# Mutational trials of a nanobody against a DUF4437 domain-containing protein

The target was a DUF4437 domain-containing protein from Flavobacteriaceae.

Target sequence: MSSCASYTKKINTHGETAIILPVKELEWTTAFDGFPIKFASANGSTFETAHGNFGKFPGGENFITPEHTHSNSYQAVVISGTMINPMGDEDSKKAKRMRPGSYWYVPANQAHTTGCVSEEPCVFYSYQSAGFDFTPTKK

Starting nanobody, numbered sequentially: EVQLVESGGGLVQPGRSLTLSCAASGFTFRSYAMGWYRQAPGKQRELVAAIFLTLEFDADSVKGRFTISRDNAKNSIYLQMNSLRPEDTALYYCAARRFGYPSPYWGQGTQVTVSS

Co-folded model of the target and the binder:
């Protein structure tokens, strides 16, 4: 019997059990106090397996990630706010503005940024068929 | 059995530099947020610097003076502390937090004393 198991939540796996998560039951977490991005798991294990996550970026700051790649492709849908996803050297001022309902897909190893350009926070849902990683493309 | 072992603390004069190291074992290093915290006598433990994946954050009190870095091949993080001041005197802790889980793992700490 391990007391450590009580602190390690099991992420629902795909398969035998339905997952029903009203918005108020999402468990938002962050990497550390003051980190601007929050996530809430829907299914799977974000860093190890296929997974679905909600992401939240702060509003009113024009927050944009560093340029980066992922080892695995992913797709996402905007839930709230207005987001951008400049690819490669695309100017963020010219990137398409994506209002709620918008979709995006990023191939593996594609350099890009992701940003929130609205006053309200941006929320999105993403699915990735393997574990998440984040590799900056600047030295 | 997560283990975090800090090293590199010591007594130094104001204006000098130190590098702290934290070696980690017992978990999949790249999936954790890593950080340096400090606790001065009579004060609460405070975040000094953190790194998640490759995104870095510094507390305002150390901005421009301290730099966190991460070496995934060595399962280690470092804190380069430049232009040390007496108010930086504290017990410095390495912390590891798996994203989405409630509590970090803590090291035992390494003392940094800045005094003439």
């Amino acid at each position: 019997m391990s007391s450590c198991a009580s602190y390690t939540k099991k992420i629902n796996t795909h398969g035998e059990t339905a997952i029903i998560l009203p918005v108020k039951e999402l468990e938002w977490t962050t990497a550390f106090d003051g980190f601007p991005i929050k996530f809430a798991s829907a299914n799977g294990s974000t860093f190890e397996t296929a997974h679905g996550n909600f992401g939240k970026f702060p509003g009113g700051e024009n927050f944009i990630t560093p340029e980066h790649t992922h080892s695995n492709s992913y797709q996402a849908v905007v839930i709230s706010g207005t987001m951008i996803n400049p690819m490669g050297d695309e100017d963020s001022k010219k990137a398409k503005r994506m209002r709620p309902g918008s979709y995006w897909y990023v191939p593996a190893n594609q350099a890009h940024t992701t940003g929130c350009v609205s006053e309200e926070p941006c929320v999105f849902y993403s699915y990735q068929s393997a574990g998440f990683d984040f590799t900056p493309t600047k030295k | 059995e997560v283990q975090l072992v800090e090293s590199g603390g010591g007594l130094v004069q104001p204006g000098r530099s130190l590098t702290l190291s934290c070696a980690a074992s017992g978990f999949t290093f790249r999936s954790y947020a890593m950080g340096w915290y400090r606790q001065a006598p009579g004060k609460q433990r405070e975040l000094v610097a953190a790194i998640f994946l490759t995104l870095e954050f510094d507390a305002d009190s150390v901005k421009g003076r301290f730099t966190i870095s991460r070496d995934n091949a060595k399962n280690s993080i470092y804190l380069q502390m430049n232009s040390l001041r007496p108010e930086d005197t504290a017990l410095y802790y390495c912390a590891a937090r798996r994203f989405g889980y409630p509590s970090p793992y803590w090291g035992q700490g390494t003392q940094v004393t800045v005094s003439s």

All structures and binding outcomes described here were predicted, and none was measured.

## Trial 1: F52M/F99V

In the starting nanobody, the first reference, F52 in CDR2 contacted target A31, F35 and F47, while F99 in CDR3 contacted target T30, A31, F39 and F47. With F52M/F99V, predicted affinity fell, and the reference was kept. The variant could not be placed reliably, possibly because losing both rings removed too much nonpolar surface.

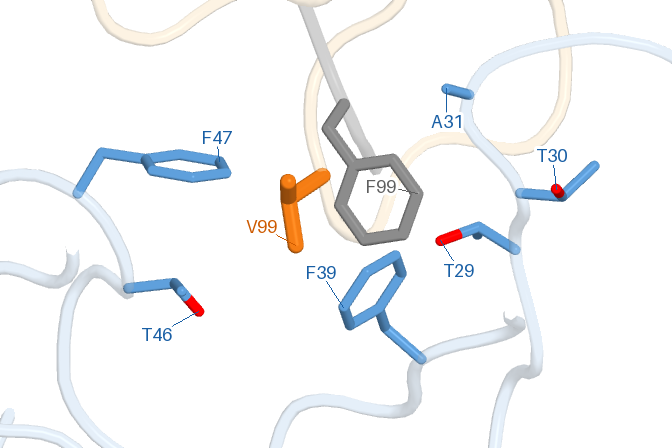
F99V near target A31, F39 and F47, with the old side chain gray, the new one orange and target residues blue. Throughout, dashed lines are the polar contacts of just the one model drawn; a bond that most other predictions lack is treated as absent in the text.

## Trial 2: S31T/L55I

Binder S31 in CDR1 lay against target F47, and L55 in CDR2 against target F35 and P66. The S31T/L55I variant was the stronger predicted binder and became the reference. Threonine kept the existing contact, while isoleucine added target P36 and F63. Its branching may have suited this hydrophobic patch, although neither mutation was tested alone.

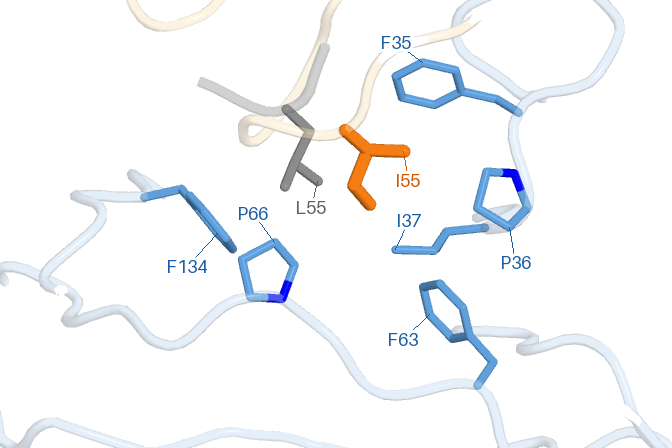
L55I among target F35, P36, F63 and P66.

## Trial 3: F52L/L53I

Binder F52 touched target A31 and F35, and its neighbor L53 touched target F132 and F134. F52L/L53I greatly weakened modelled binding and was discarded. No dependable pose emerged. Both replacements were hydrophobic, suggesting that side-chain shape also mattered.

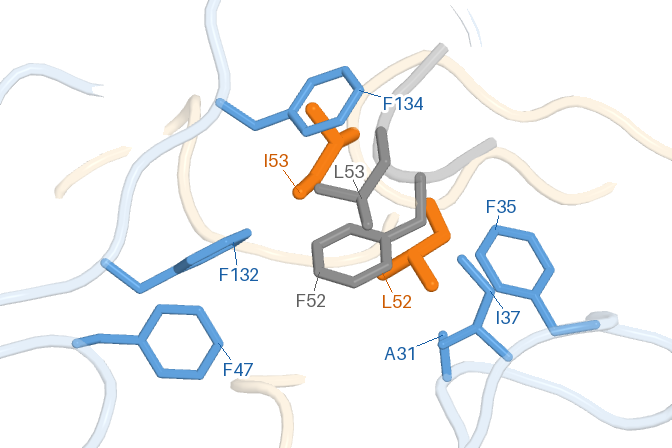
F52L/L53I overlaid on the reference pose, near target F35, F132 and F134.

## Trial 4: L53F/T54G

In CDR2, L53 contacted target F132 and F134, and T54 contacted target P136. In simulations, L53F/T54G bound about as favorably as the reference, which was retained. Binder F53 also reached target F39, while G54 only grazed target P66 and F134. Either both mutations were tolerated or their effects offset each other.

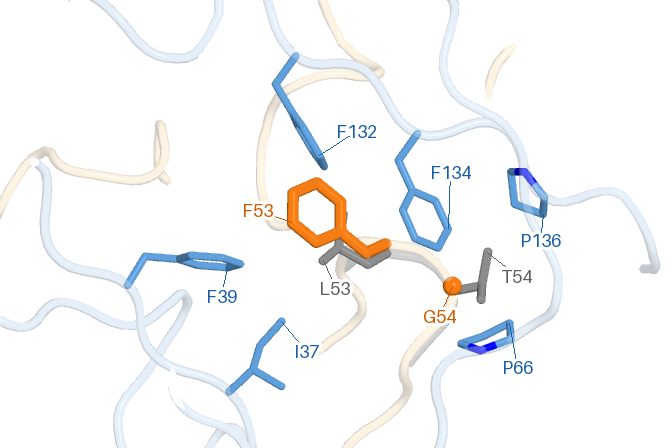
L53F/T54G beside target F39, F132, F134 and P136.

## Trial 5: F52V/L53Y

Binder F52 rested on target A31 and F35, and L53 on target F132 and F134. Per the model, F52V/L53Y severely impaired recognition, and it was dropped. Its placement was uncertain. All three variants lacking F52 had fared worse, hinting that its ring mattered, though each carried a second mutation.

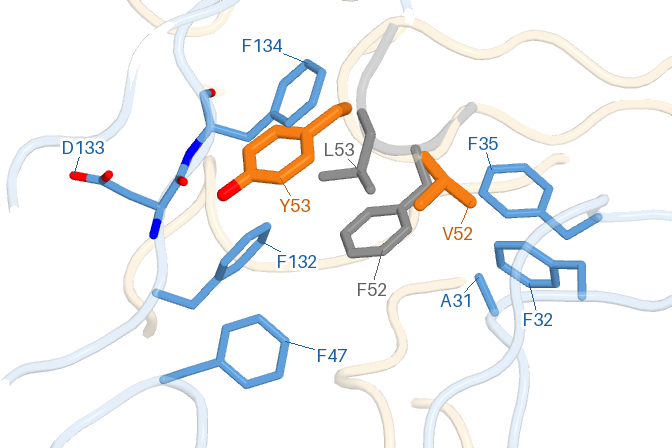
F52V/L53Y overlaid on the reference pose, near target A31, F35, F132 and F134.

## Trial 6: T54G/F57Y/F99L

Binder T54 touched target P136, F57 in CDR2 touched target G34, and F99 touched target A31 and F39. Following T54G/F57Y/F99L, the complex showed improved predicted binding, and all three were carried forward. G54 made little contact, Y57 added target F32, and L99 met target T29, T30, F39 and F47. Broader packing may have helped, but the contributions could not be separated.

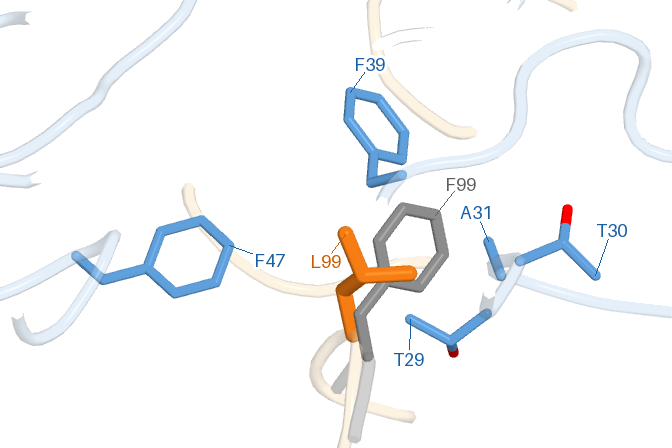
F99L among target T29, T30, F39 and F47.

## Trial 7: T31W/A33Y/I55K

In CDR1, T31 contacted target F47 and A33 contacted target F32; binder I55 sat among target F35, P36, I37, F63 and P66. With T31W/A33Y/I55K, computed affinity fell sharply, and the reference stood. No reliable complex was obtained. Crowding by the new rings and a charge in a nonpolar patch were both plausible causes.

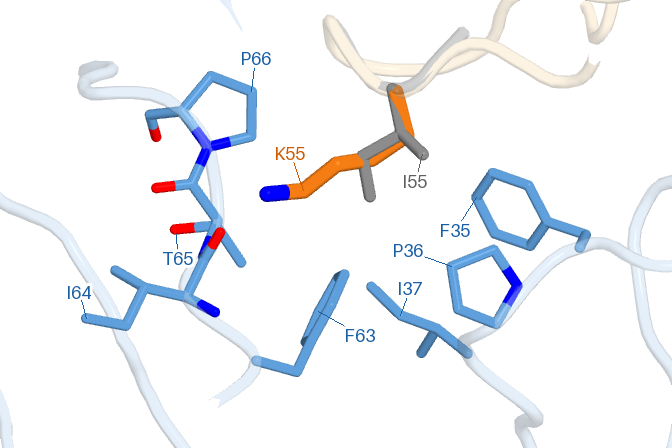
I55K overlaid on the reference pose, near target F35, I37, F63 and P66.

## Trial 8: I55Y/R97L

Binder I55 occupied that same patch, while R97 in CDR3 grazed target T30, A31 and F32. The I55Y/R97L variant was a much weaker predicted binder and was set aside. Y55 hydrogen-bonded to the backbone of target I64 and T65 but lost target I37, and L97 made little contact. The new bonds may not have repaid the cost of accommodating tyrosine or removing arginine.

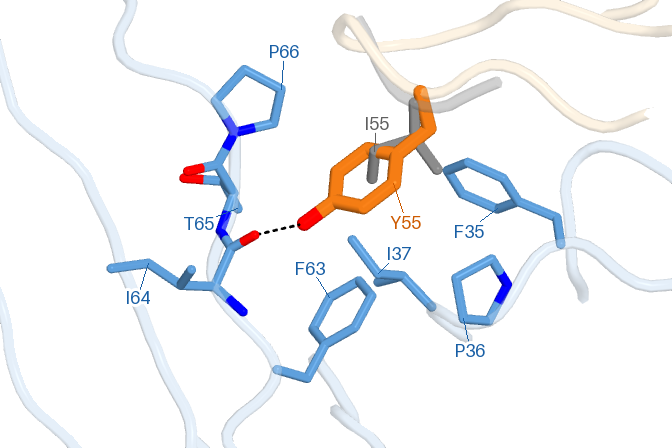
I55Y beside target I37, F63, I64 and T65.

## Trial 9: R97F/P102W

In CDR3, R97 lightly touched target T30, A31 and F32, and P102 lay against target Y7. R97F/P102W weakened modelled binding and was not kept. F97 packed against target A31 and F32, and W102 against target Y7, while binder I55 lost target I37. These contacts did not clearly explain the decline.

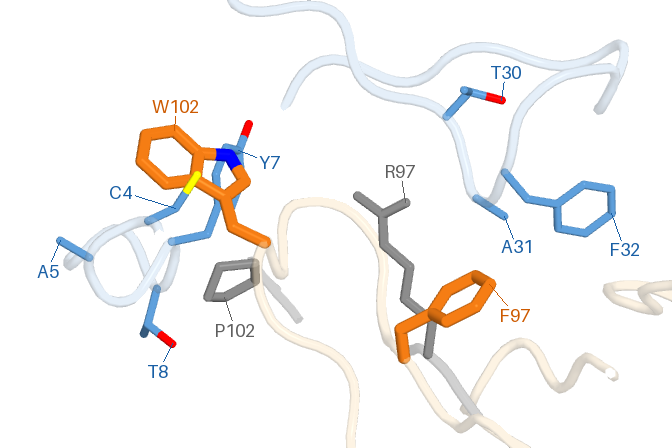
R97F/P102W near target Y7, A31 and F32.

## Trial 10: G54S/P102L

Binder G54 skimmed target P66 and F134, and P102 contacted target Y7. In simulations, G54S/P102L bound about as favorably as the reference, which stayed in place. S54 settled against target P66, whereas L102 had no persistent partner. Neither position appeared central to binding.

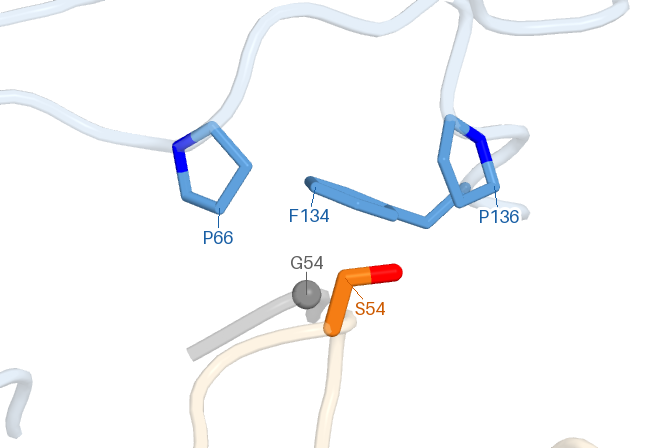
G54S near target P66, F134 and P136.

## Trial 11: L53V/R97Y

Binder L53 contacted target F35, F39, F132 and F134, while R97 grazed target T30, A31 and F32. Per the model, L53V/R97Y probably impaired recognition, so the reference was unchanged. Y97 packed against target A31 and F32, but V53 lost target F35 and F39. Valine may have been too short to span this aromatic cluster, though losing arginine could also have contributed.

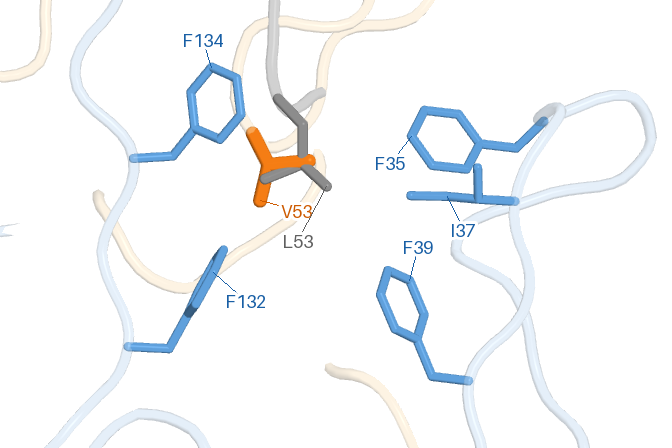
L53V among target F35, F39, F132 and F134.

## Trial 12: R30S/P104I

R30 in CDR1 formed a salt bridge with target D133, and P104 in CDR3 had no stable contact. Following R30S/P104I, the complex showed improved predicted binding, and the variant became the reference. The bridge disappeared, but binder I104 and A95 met target F32, and binder R97 hydrogen-bonded to the backbone of target T30. These gains may have outweighed the bridge, since exposed charge pairs often contribute little.

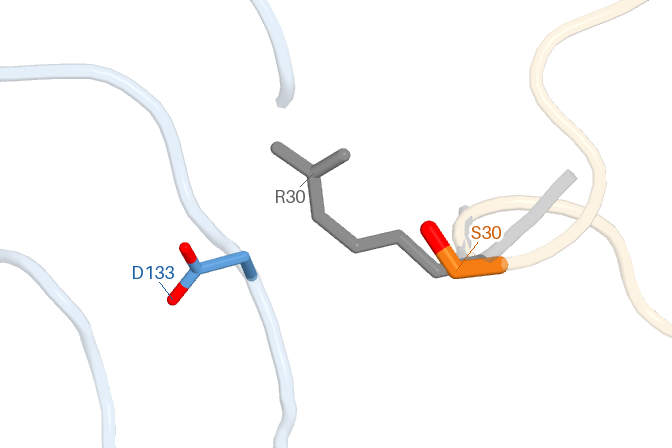
R30S beside target D133.

## Trial 13: G35V/R97Y

G35 in CDR1 grazed target F32, while R97 packed against that ring and hydrogen-bonded to the backbone of target T30 and A31. With G35V/R97Y, predicted affinity fell, and neither mutation was kept. The binder shifted, Y97 retained only the interactions with target A31, and binder A33, V35 and Y37 all lacked steady contact with target F32. Every variant replacing R97 had fared worse, suggesting a role for arginine, although it was never changed alone.

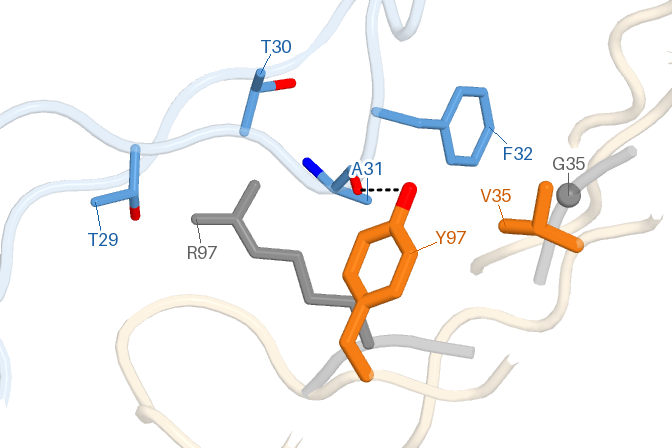
G35V/R97Y near target T30, A31 and F32.

## Trial 14: L53H/G100N

Binder L53 contacted target F39, F132 and F134, and G100 in CDR3 skimmed target K9 and T29. In simulations, L53H/G100N bound far less favorably than the reference and was discarded. H53 lost target F39, and N100 made only glancing contacts. Polar histidine probably suited the phenylalanine cluster poorly, though asparagine may have shared responsibility.

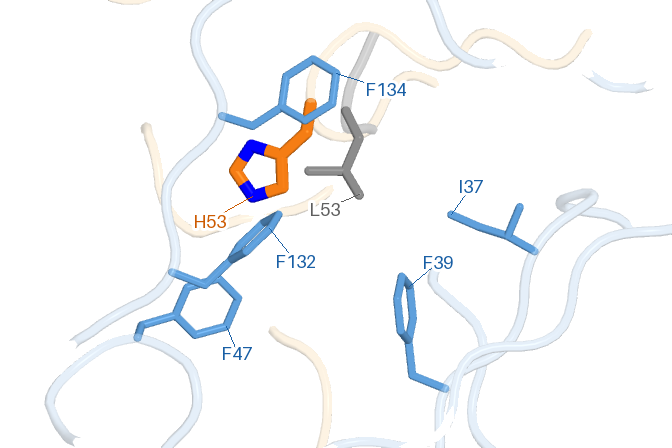
L53H among target F39, F132 and F134.

## Trial 15: A50R/G54Y

In CDR2, A50 lay against target F32 and F35, and G54 grazed target P66 and F134. Per the model, A50R/G54Y severely impaired recognition, and the reference stood. Y54 reached target F134, P136 and K139, but R50 lost target F35, and binder Y37 and L47 lost target F32. A long, charged side chain may have disrupted packing around that ring.

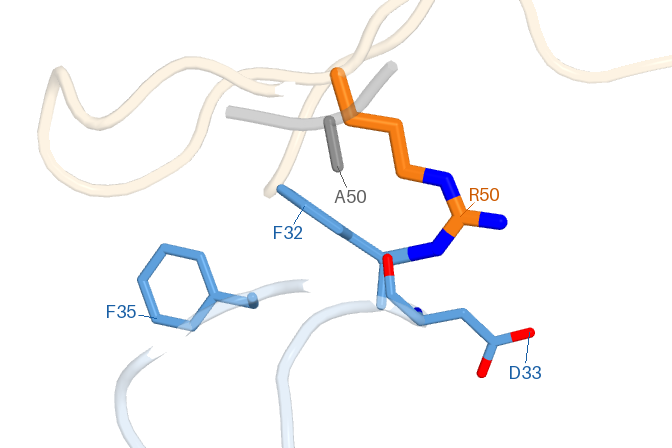
A50R beside target F32, D33 and F35.

## Trial 16: A33M/A50W

Binder A33 contacted target A31 and F32, and A50 contacted target F32 and F35. Following A33M/A50W, the complex showed greatly impaired predicted binding, and the variant was dropped. Both positions kept their partners, but the binder moved, losing contacts elsewhere with target F32, G34 and I37. The added bulk probably did not fit.

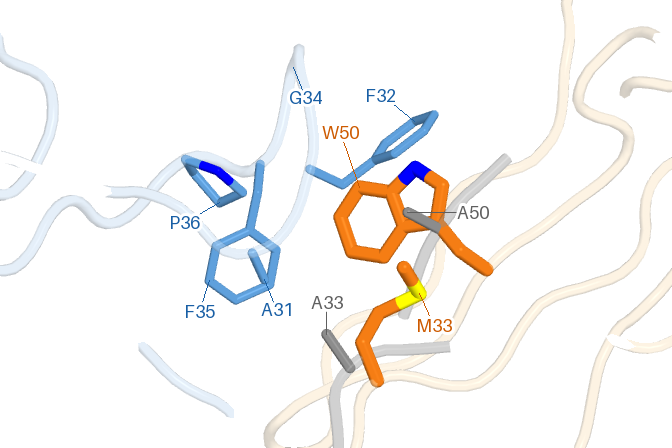
A33M/A50W near target A31, F32 and F35.

## Trial 17: A95F/G100F

In CDR3, A95 touched target F32, and G100 scarcely reached target K9 and T29. With A95F/G100F, predicted affinity rose, and the variant became the reference. The pose shifted, and F100 lay across target T29, F39, A40, S41, T46 and N53, while F95 had no lasting contact. The new ring at position 100 offered a likely explanation, but an indirect effect of F95 could not be excluded.

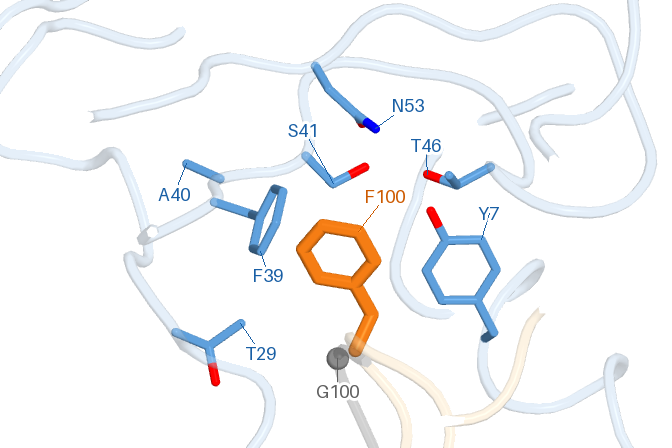
G100F among target T29, F39, A40, S41, T46 and N53.

## The final design and the target's preferences

The best design combined S31T/L55I, T54G/F57Y/F99L, R30S/P104I and A95F/G100F. It had a confidently modelled interface and was predicted to bind far better than the starting nanobody.

Final sequence: EVQLVESGGGLVQPGRSLTLSCAASGFTFSTYAMGWYRQAPGKQRELVAAIFLGIEYDADSVKGRFTISRDNAKNSIYLQMNSLRPEDTALYYCFARRLFYPSIYWGQGTQVTVSS

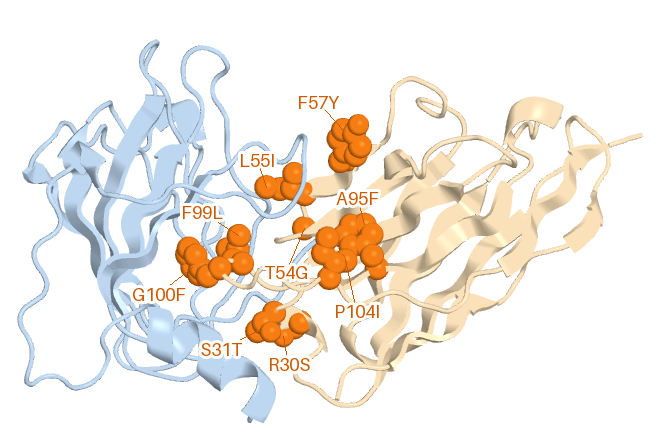
The final complex, with the target pale blue, the binder pale orange and side chains differing from the start as orange spheres.

Because mutations were always combined, preferences at single positions remained inferences. The predictions favored closely fitted hydrophobic side chains against the target's phenylalanine-rich surface. In CDR2, these were aromatic F52 against target F32, F35 and F39; leucine or possibly phenylalanine at 53 against target F132 and F134; I55 against target F35, P36, F63 and P66; and aromatic Y57 beside target F32 and G34. In CDR3, they favored L99 and F100 around target F39, with arginine retained at 97. Binder T31 and the never-mutated R98 both contacted target F47, and R98 formed a salt bridge with target E48.

The predictions also favored keeping binder positions 33, 35 and 50 small near target F32, and tolerated glycine or serine at 54. They disfavored variants that removed the ring at 52, placed valine or histidine at 53, put lysine or tyrosine at 55, or replaced R97 with a hydrophobic or aromatic residue.